User: The target is a cytoplasmic protein from Xenorhabdus: MNTSTSTSALLAAECRKDYVHYRHLANLFSPRSQDRNFFNKKAWLQRKKFRDWSAVLVKQSKFISAFKNYGFDVIEVGDTKYDIFKGNKFIATAFYDKHTNRVWDSYDCVHHLNDYVSKIHSEYN

The starting minibinder is: SKEDKEILKYDLEDLKEEIAIYEAGEKDAISVIDSIVQDIQQILEENPELKPIVKEFKKKNPFSELSEEYFKIIL

The predicted pose of the binder on its target:
Amino acid sequence: MNTSTSTSALLAAECRKDYVHYRHLANLFSPRSQDRNFFNKKAWLQRKKFRDWSAVLVKQSKFISAFKNYGFDVIEVGDTKYDIFKGNKFIATAFYDKHTNRVWDSYDCVHHLNDYVSKIHSEYN
Amino acid sequence: SKEDKEILKYDLEDLKEEIAIYEAGEKDAISVIDSIVQDIQQILEENPELKPIVKEFKKKNPFSELSEEYFKIIL
């Protein structure tokens, strides 16, 4: 099992697979035909889903990158849940809301991402 | 038509994205790219007045040698 692969990455891969599948089905029919348009429409629905999950991945990458810049390691343990380490030392489990760019953990109030990263950096460097 | 213009715009965005995916190493994108190109070619054959939209899209988007080849086929 690939423990470094996020749920969002798996869901994006499924959407990509389905998009390709519907495009291949569309290829069985002549360009501009009713059936080709039907399958292209199904493909475009999967493309929208792929874009949505890819945007989640970008925001998750933003969270990980923010800590990596200060020498922390971040492991995704759920869609919004991350374990933060400094070397082998466990620092915190944090939750990240990609829609508001806000972070919280079990010991602290909600912060914007940069404020939380600065706080952790100050405390553990 | 208005509908054909919208389909063209969707296909152009799909083409851009699939070329990027192919160049990142996803080889299954090539058959999808070929399908999109075929659809665009037919749209432009039926609606030659839409060719400027494709030319503008090409200008606004940085492209590789691979995408230049596809736009040559389309245009």

Expert: The structures here are modelled, so every effect on binding is a prediction, not a measurement.

User: Which direction does binding move with the binder mutations aspartate 14 to tyrosine and glutamate 17 to tryptophan?

Expert: Sharply downward, in the prediction. Binder Asp14 forms salt bridges with target Arg23 and Arg47 and hydrogen bonds with Tyr19 and Trp44, while binder Glu17 pairs with target Arg47 and Arg51. Bulky, neutral rings cannot supply those charge pairs, and the variant has no reliable placement. The starting design remains the baseline.

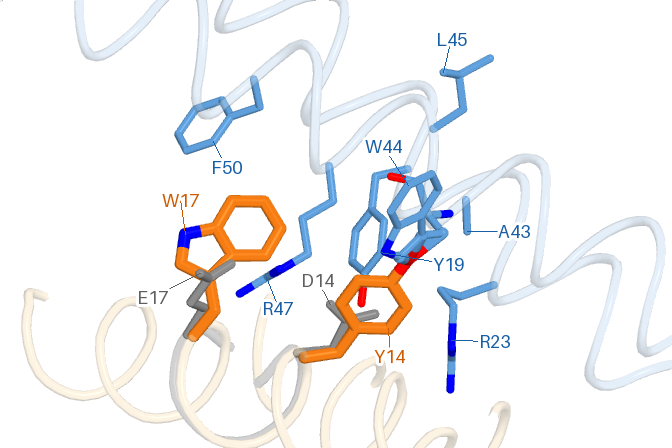
Aspartate 14 to tyrosine and glutamate 17 to tryptophan (old gray, new orange), near target Tyr19, Arg23, Trp44 and Arg47 (blue). Each close-up shows one of several predicted models, with close polar atoms joined by dashes; the description keeps to bonds found in a majority of the models.

User: If we introduce glutamate 13 to leucine and valine 32 to alanine, should the binder improve?

Expert: No, expect no meaningful change. Binder Leu13 rests against target Arg51, which glutamate only grazes. Binder Ala32 keeps valine's contact with target Val20 but loses Tyr19 and Arg23. Gains and losses may cancel, and neither mutation is kept.

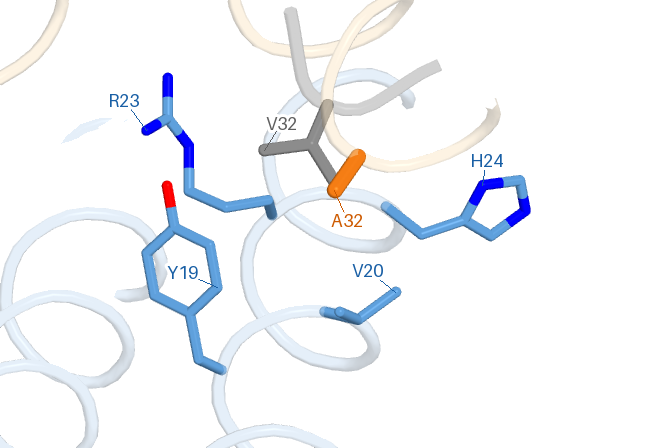
Valine 32 to alanine, near target Tyr19, Val20 and Arg23.

User: Is isoleucine 21 to glutamine with isoleucine 36 to aspartate an upgrade?

Expert: No, a large predicted downgrade. The isoleucines lie against target Arg16 and Arg23, respectively. Arginine's hydrocarbon stem can favor nonpolar neighbors, which may explain the loss, though the variant's contacts are uncertain.

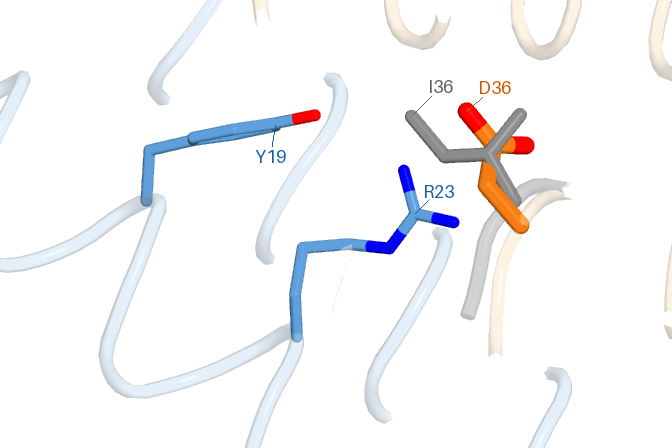
Isoleucine 36 to aspartate, near target Tyr19 and Arg23.

User: Does glutamate 18 to aspartate with aspartate 39 to glutamate enhance affinity over the baseline?

Expert: No, predicted affinity is greatly diminished. Binder Glu18 pairs with target Arg16, and binder Asp39 engages target Arg23, Arg36 and Asn40. The variant keeps both charges yet finds no convincing fit, suggesting that length matters at one or both positions.

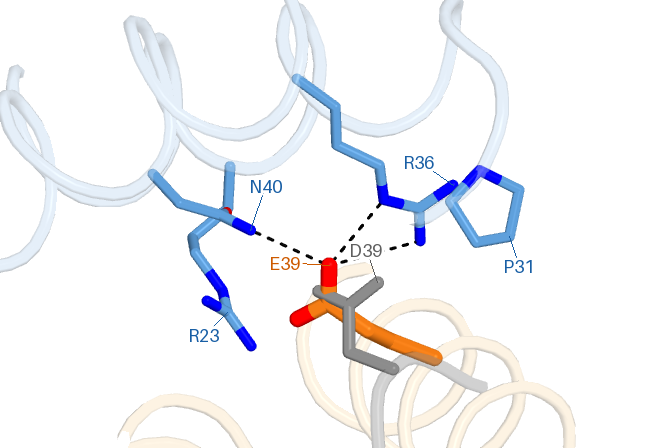
Aspartate 39 to glutamate, near target Arg23, Arg36 and Asn40.

User: Does aspartate 14 to asparagine with glutamate 17 to aspartate tighten or loosen the complex?

Expert: It greatly loosens the modelled complex, leaving no clear arrangement. Binder Asn14 lacks the charge that pairs with target Arg23 and Arg47, and binder Asp17 has less reach toward target Arg47 and Arg51. Either could be responsible.

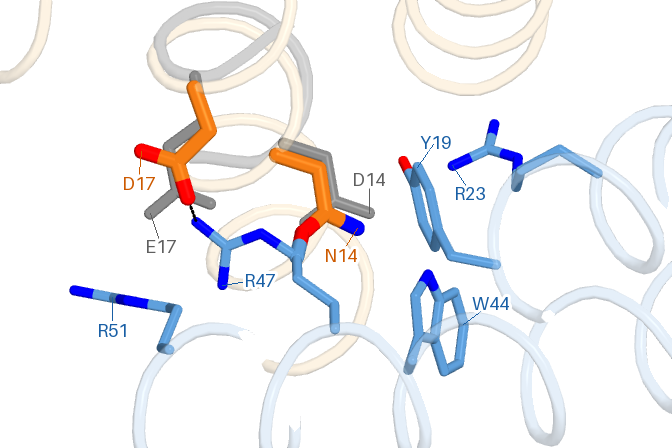
Aspartate 14 to asparagine and glutamate 17 to aspartate, near target Arg23, Arg47 and Arg51.

User: Would tyrosine 10 to glutamate with serine 35 to aspartate be a step backward?

Expert: Yes, predicted binding worsens. Binder Tyr10 leans on target Trp44, and binder Ser35 hydrogen-bonds to target Asn27 and Arg36. The replacements cannot be placed reliably, but extra negative charge alone seems insufficient, even among arginines.

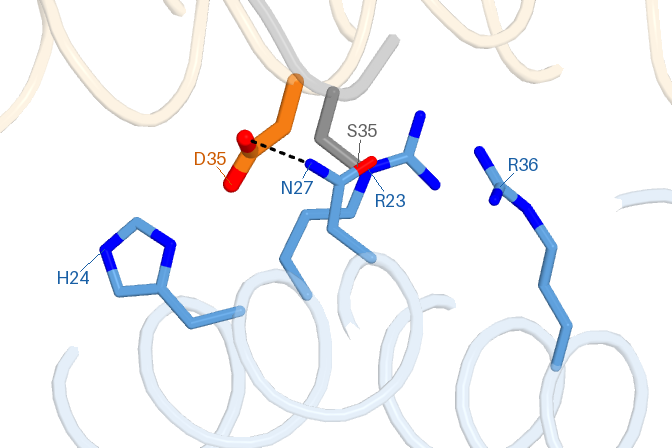
Serine 35 to aspartate, near target Asn27 and Arg36.

User: Which way does binding move with aspartate 4 to asparagine and glutamate 18 to leucine?

Expert: Steeply downward, as modelled. The original acids form salt bridges with target Arg32 and Arg16, respectively. Both charges go, and leucine's side chain cannot hydrogen-bond either. Without a dependable structure, the cause stays open.

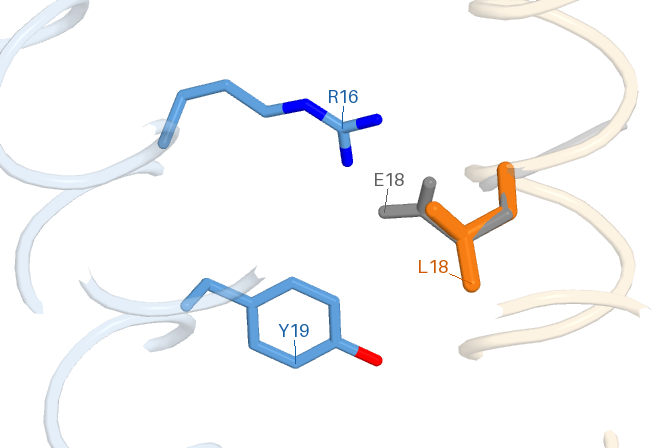
Glutamate 18 to leucine, overlaid on the baseline pose near target Arg16 and Tyr19.

User: Should we expect improvement from tyrosine 10 to histidine and glutamate 17 to tryptophan?

Expert: No, expect about the same binding, so the baseline stays. Binder His10 still touches target Trp44 and adds hydrogen bonds to Arg47. Binder Trp17 trades salt bridges for packing against target Arg16, Tyr19, Arg47 and Phe50. Its tolerance here suggests that binder Tyr14 is the main problem in the first step.

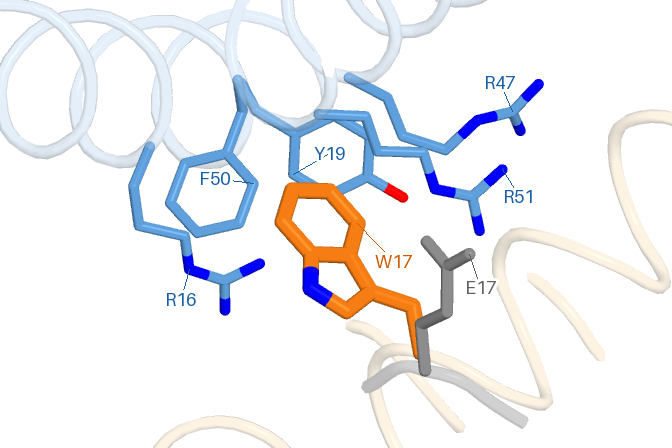
Glutamate 17 to tryptophan, near target Arg16, Tyr19, Arg47 and Phe50.

User: Is aspartate 14 to valine with glutamate 18 to leucine an upgrade?

Expert: No, a severe predicted downgrade, with no settled binding mode. Nonpolar side chains replace acids that pair with target Arg16, Arg23 and Arg47, probably leaving those arginines short of polar partners.

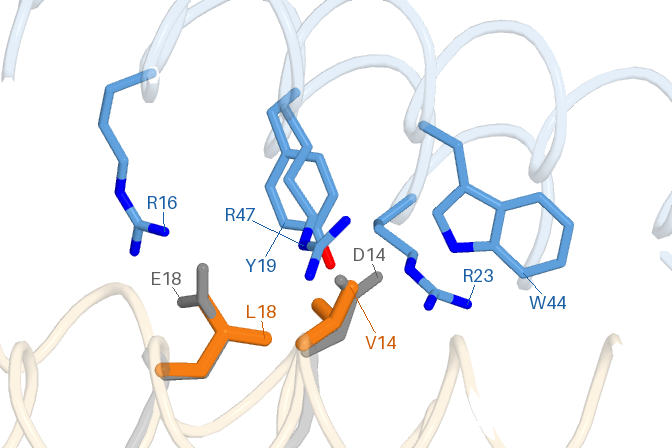
Aspartate 14 to valine and glutamate 18 to leucine, overlaid on the baseline pose near target Arg16, Arg23 and Arg47.

User: Does aspartate 39 to phenylalanine with isoleucine 43 to serine enhance affinity?

Expert: No, computed affinity is much diminished. Phenylalanine cannot reproduce binder Asp39's salt bridges with target Arg23 and Arg36, and serine offers target Arg32 less surface than isoleucine. Both may contribute, but the new geometry is unclear.

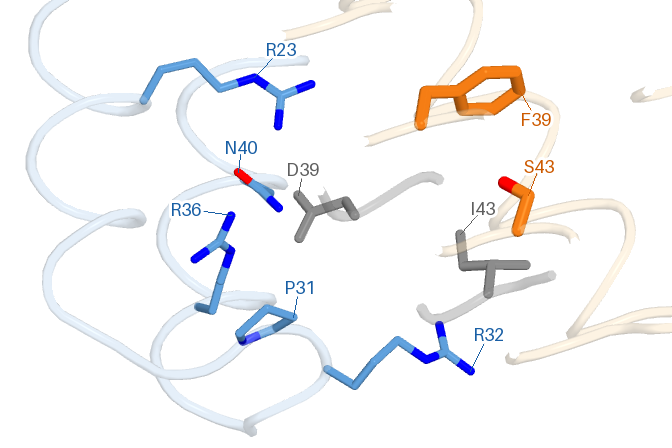
Aspartate 39 to phenylalanine and isoleucine 43 to serine, overlaid on the baseline pose near target Arg23, Arg32 and Arg36.

User: Does glutamate 18 to alanine with isoleucine 43 to threonine tighten or loosen the complex?

Expert: It loosens the modelled complex. Binder Glu18 meets target Arg16 and Tyr19, and binder Ile43 meets target Arg32. The smaller replacements plausibly give up contact, although their placement is doubtful.

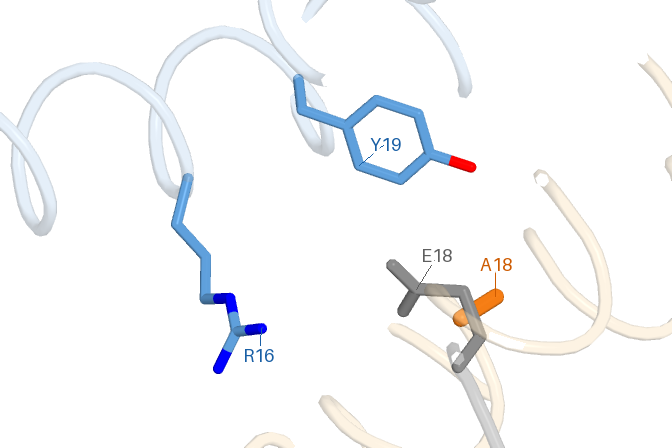
Glutamate 18 to alanine, near target Arg16 and Tyr19.

User: Would isoleucine 7 to glutamine with isoleucine 21 to phenylalanine be a step backward?

Expert: No, a predicted step forward, and the new baseline. Binder Phe21 keeps the contact with target Arg16 and also reaches Phe50, while binder Glu26 replaces Asp28 as that arginine's partner. Binder Gln7 loses isoleucine's contact with target Trp44 and only brushes Arg32. Aromatic packing is a plausible benefit, but neither mutation is tested alone.

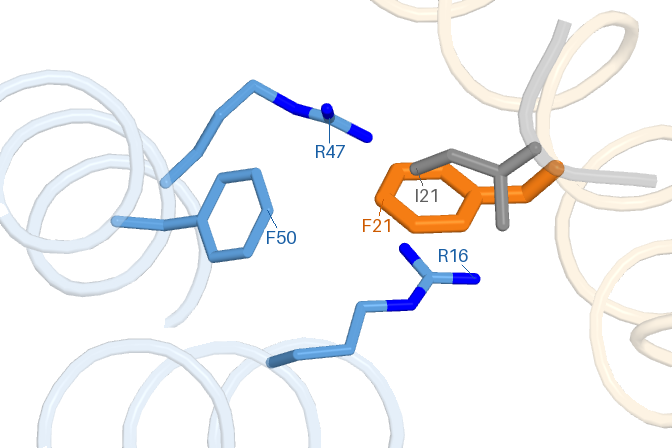
Isoleucine 21 to phenylalanine, near target Arg16 and Phe50.

User: Where does binding go with glutamate 18 to arginine and glutamate 26 to methionine?

Expert: Far downward, in the prediction. Both glutamates pair with target Arg16, and binder Glu18 now also pairs with target Arg47. The variant has no trustworthy fit, perhaps because repulsion replaces attraction around those arginines.

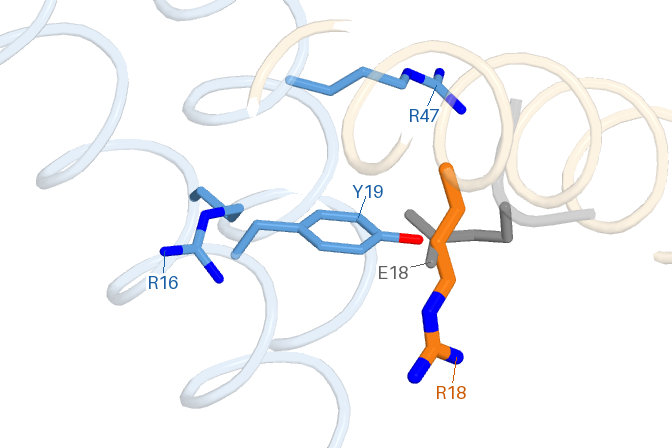
Glutamate 18 to arginine, near target Arg16, Tyr19 and Arg47.

User: Should aspartate 11 to serine with glutamine 42 to alanine improve the binder?

Expert: Yes, improvement is expected, and both join the baseline. Binder Asp11 has no steady partner by now, and serine just skims target Trp44. Binder Ala42 keeps glutamine's contact with target Arg32 but drops Pro31. That arginine gains a hydrogen bond from binder Gln7 and packing from Glu46, so the benefit may be indirect.

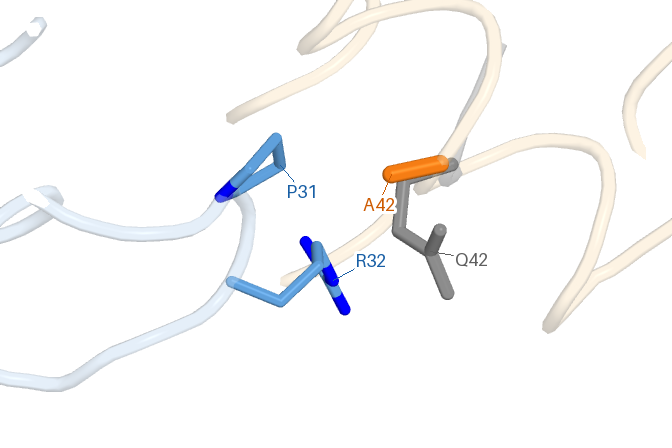
Glutamine 42 to alanine, near target Pro31 and Arg32.

User: Is tyrosine 10 to asparagine with glutamate 18 to asparagine an upgrade?

Expert: Yes, a predicted upgrade, and both are kept. Binder Asn10 stays against target Trp44 and adds hydrogen bonds to Arg47. Binder Asn18 exchanges salt bridges for hydrogen bonds with target Arg16 and Tyr19, so charge appears dispensable there. Binder Glu13 also gains salt bridges with target Arg47 and Arg51, while binder Glu17 loses its bridge to the former.

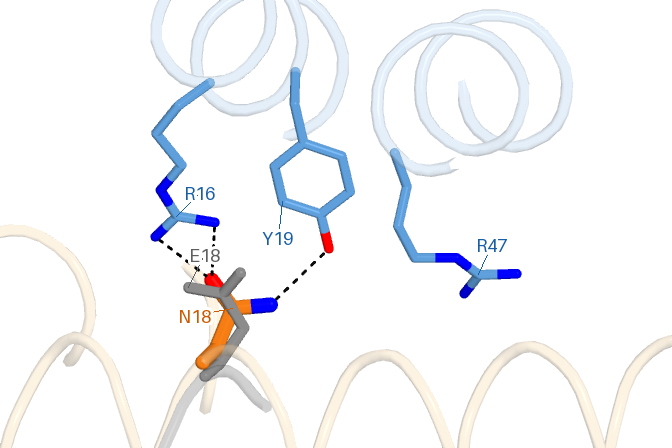
Glutamate 18 to asparagine, near target Arg16, Tyr19 and Arg47.

User: Does aspartate 4 to arginine with glutamate 13 to lysine enhance affinity over this baseline?

Expert: No, predicted affinity is diminished. Binder Arg4 sits near target Arg32, and binder Lys13 near target Arg47 and Arg51. Salt bridges give way to neighboring positive charges, making repulsion the likely cause.

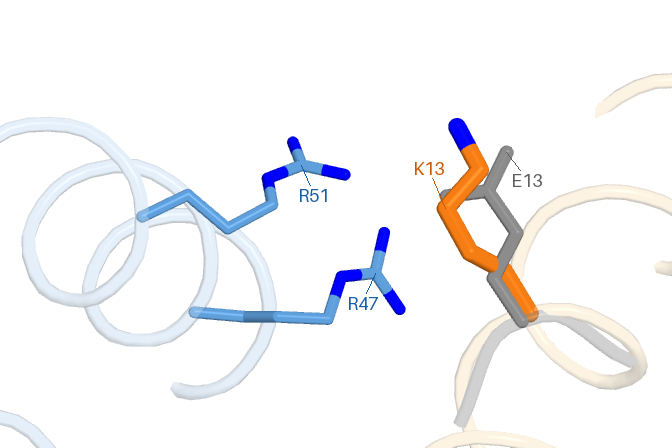
Glutamate 13 to lysine, near target Arg47 and Arg51.

User: Does asparagine 18 to glutamine with alanine 42 to glutamine tighten or loosen the complex?

Expert: It loosens the modelled complex. Binder Gln18 still hydrogen-bonds to target Arg16 but no longer to Tyr19, and binder Glu13 loses its bridge to target Arg47. Binder Gln42 regains target Pro31, apparently without compensating. Extra length may hurt at either position.

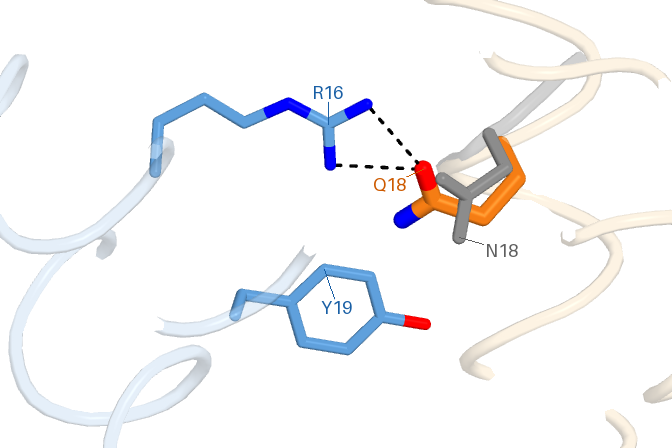
Asparagine 18 to glutamine, near target Arg16 and Tyr19.

User: Would aspartate 39 to asparagine with glutamate 46 to arginine be a step backward?

Expert: Yes, predicted binding worsens greatly, and no clear fit emerges. Binder Asn39 lacks the charge that pairs with target Arg23 and Arg36, while binder Arg46 may repel target Arg32, the glutamate's partner.

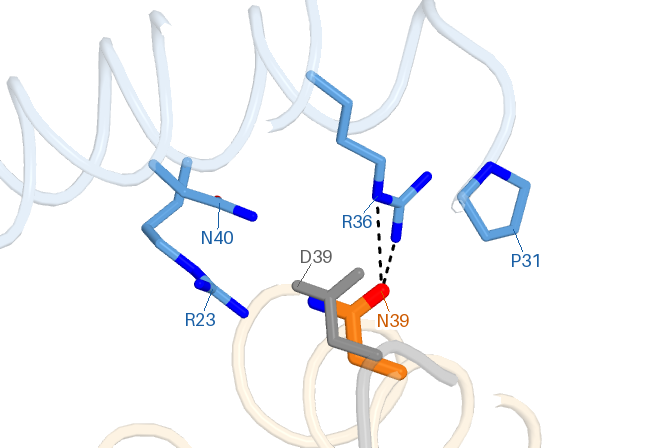
Aspartate 39 to asparagine, near target Arg23, Arg36 and Asn40.

User: Which design comes out best?

Expert: The one carrying Gln7, Asn10, Ser11, Asn18, Phe21 and Ala42, predicted to bind far better than the start: SKEDKEQLKNSLEDLKENIAFYEAGEKDAISVIDSIVQDIQAILEENPELKPIVKEFKKKNPFSELSEEYFKIIL

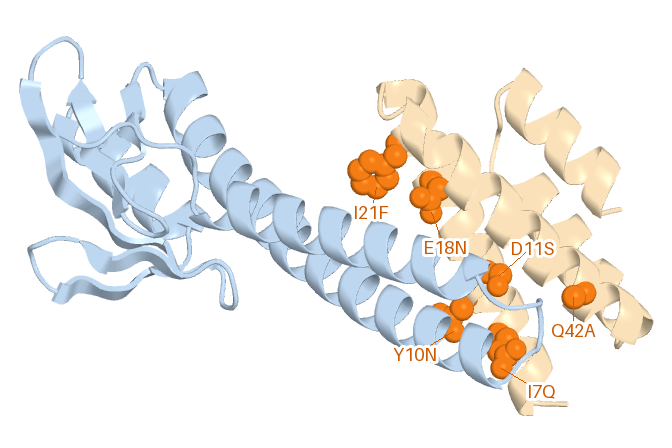
The final complex, with the target pale blue, the binder pale orange and mutated side chains as orange spheres.

User: What does this target want from a binder?

Expert: The predictions favor well-placed acids facing its arginines. Binder Asp14 on the first helix and Asp39 on the second appear central, supported by Asp4, Glu13, Glu17, Glu26 and Glu46. They also favor hydrogen-bonding asparagines at binder positions 10 and 18, an aromatic ring at 21 beside target Phe50, and binder Ala42 and Ile43 against target Arg32.

Because the mutations come in pairs, individual preferences are inferences. The predictions argue against replacing binder Asp14 or Asp39, putting nonpolar residues at 18, making 36 or 43 polar, or placing positive charges beside the target's arginines.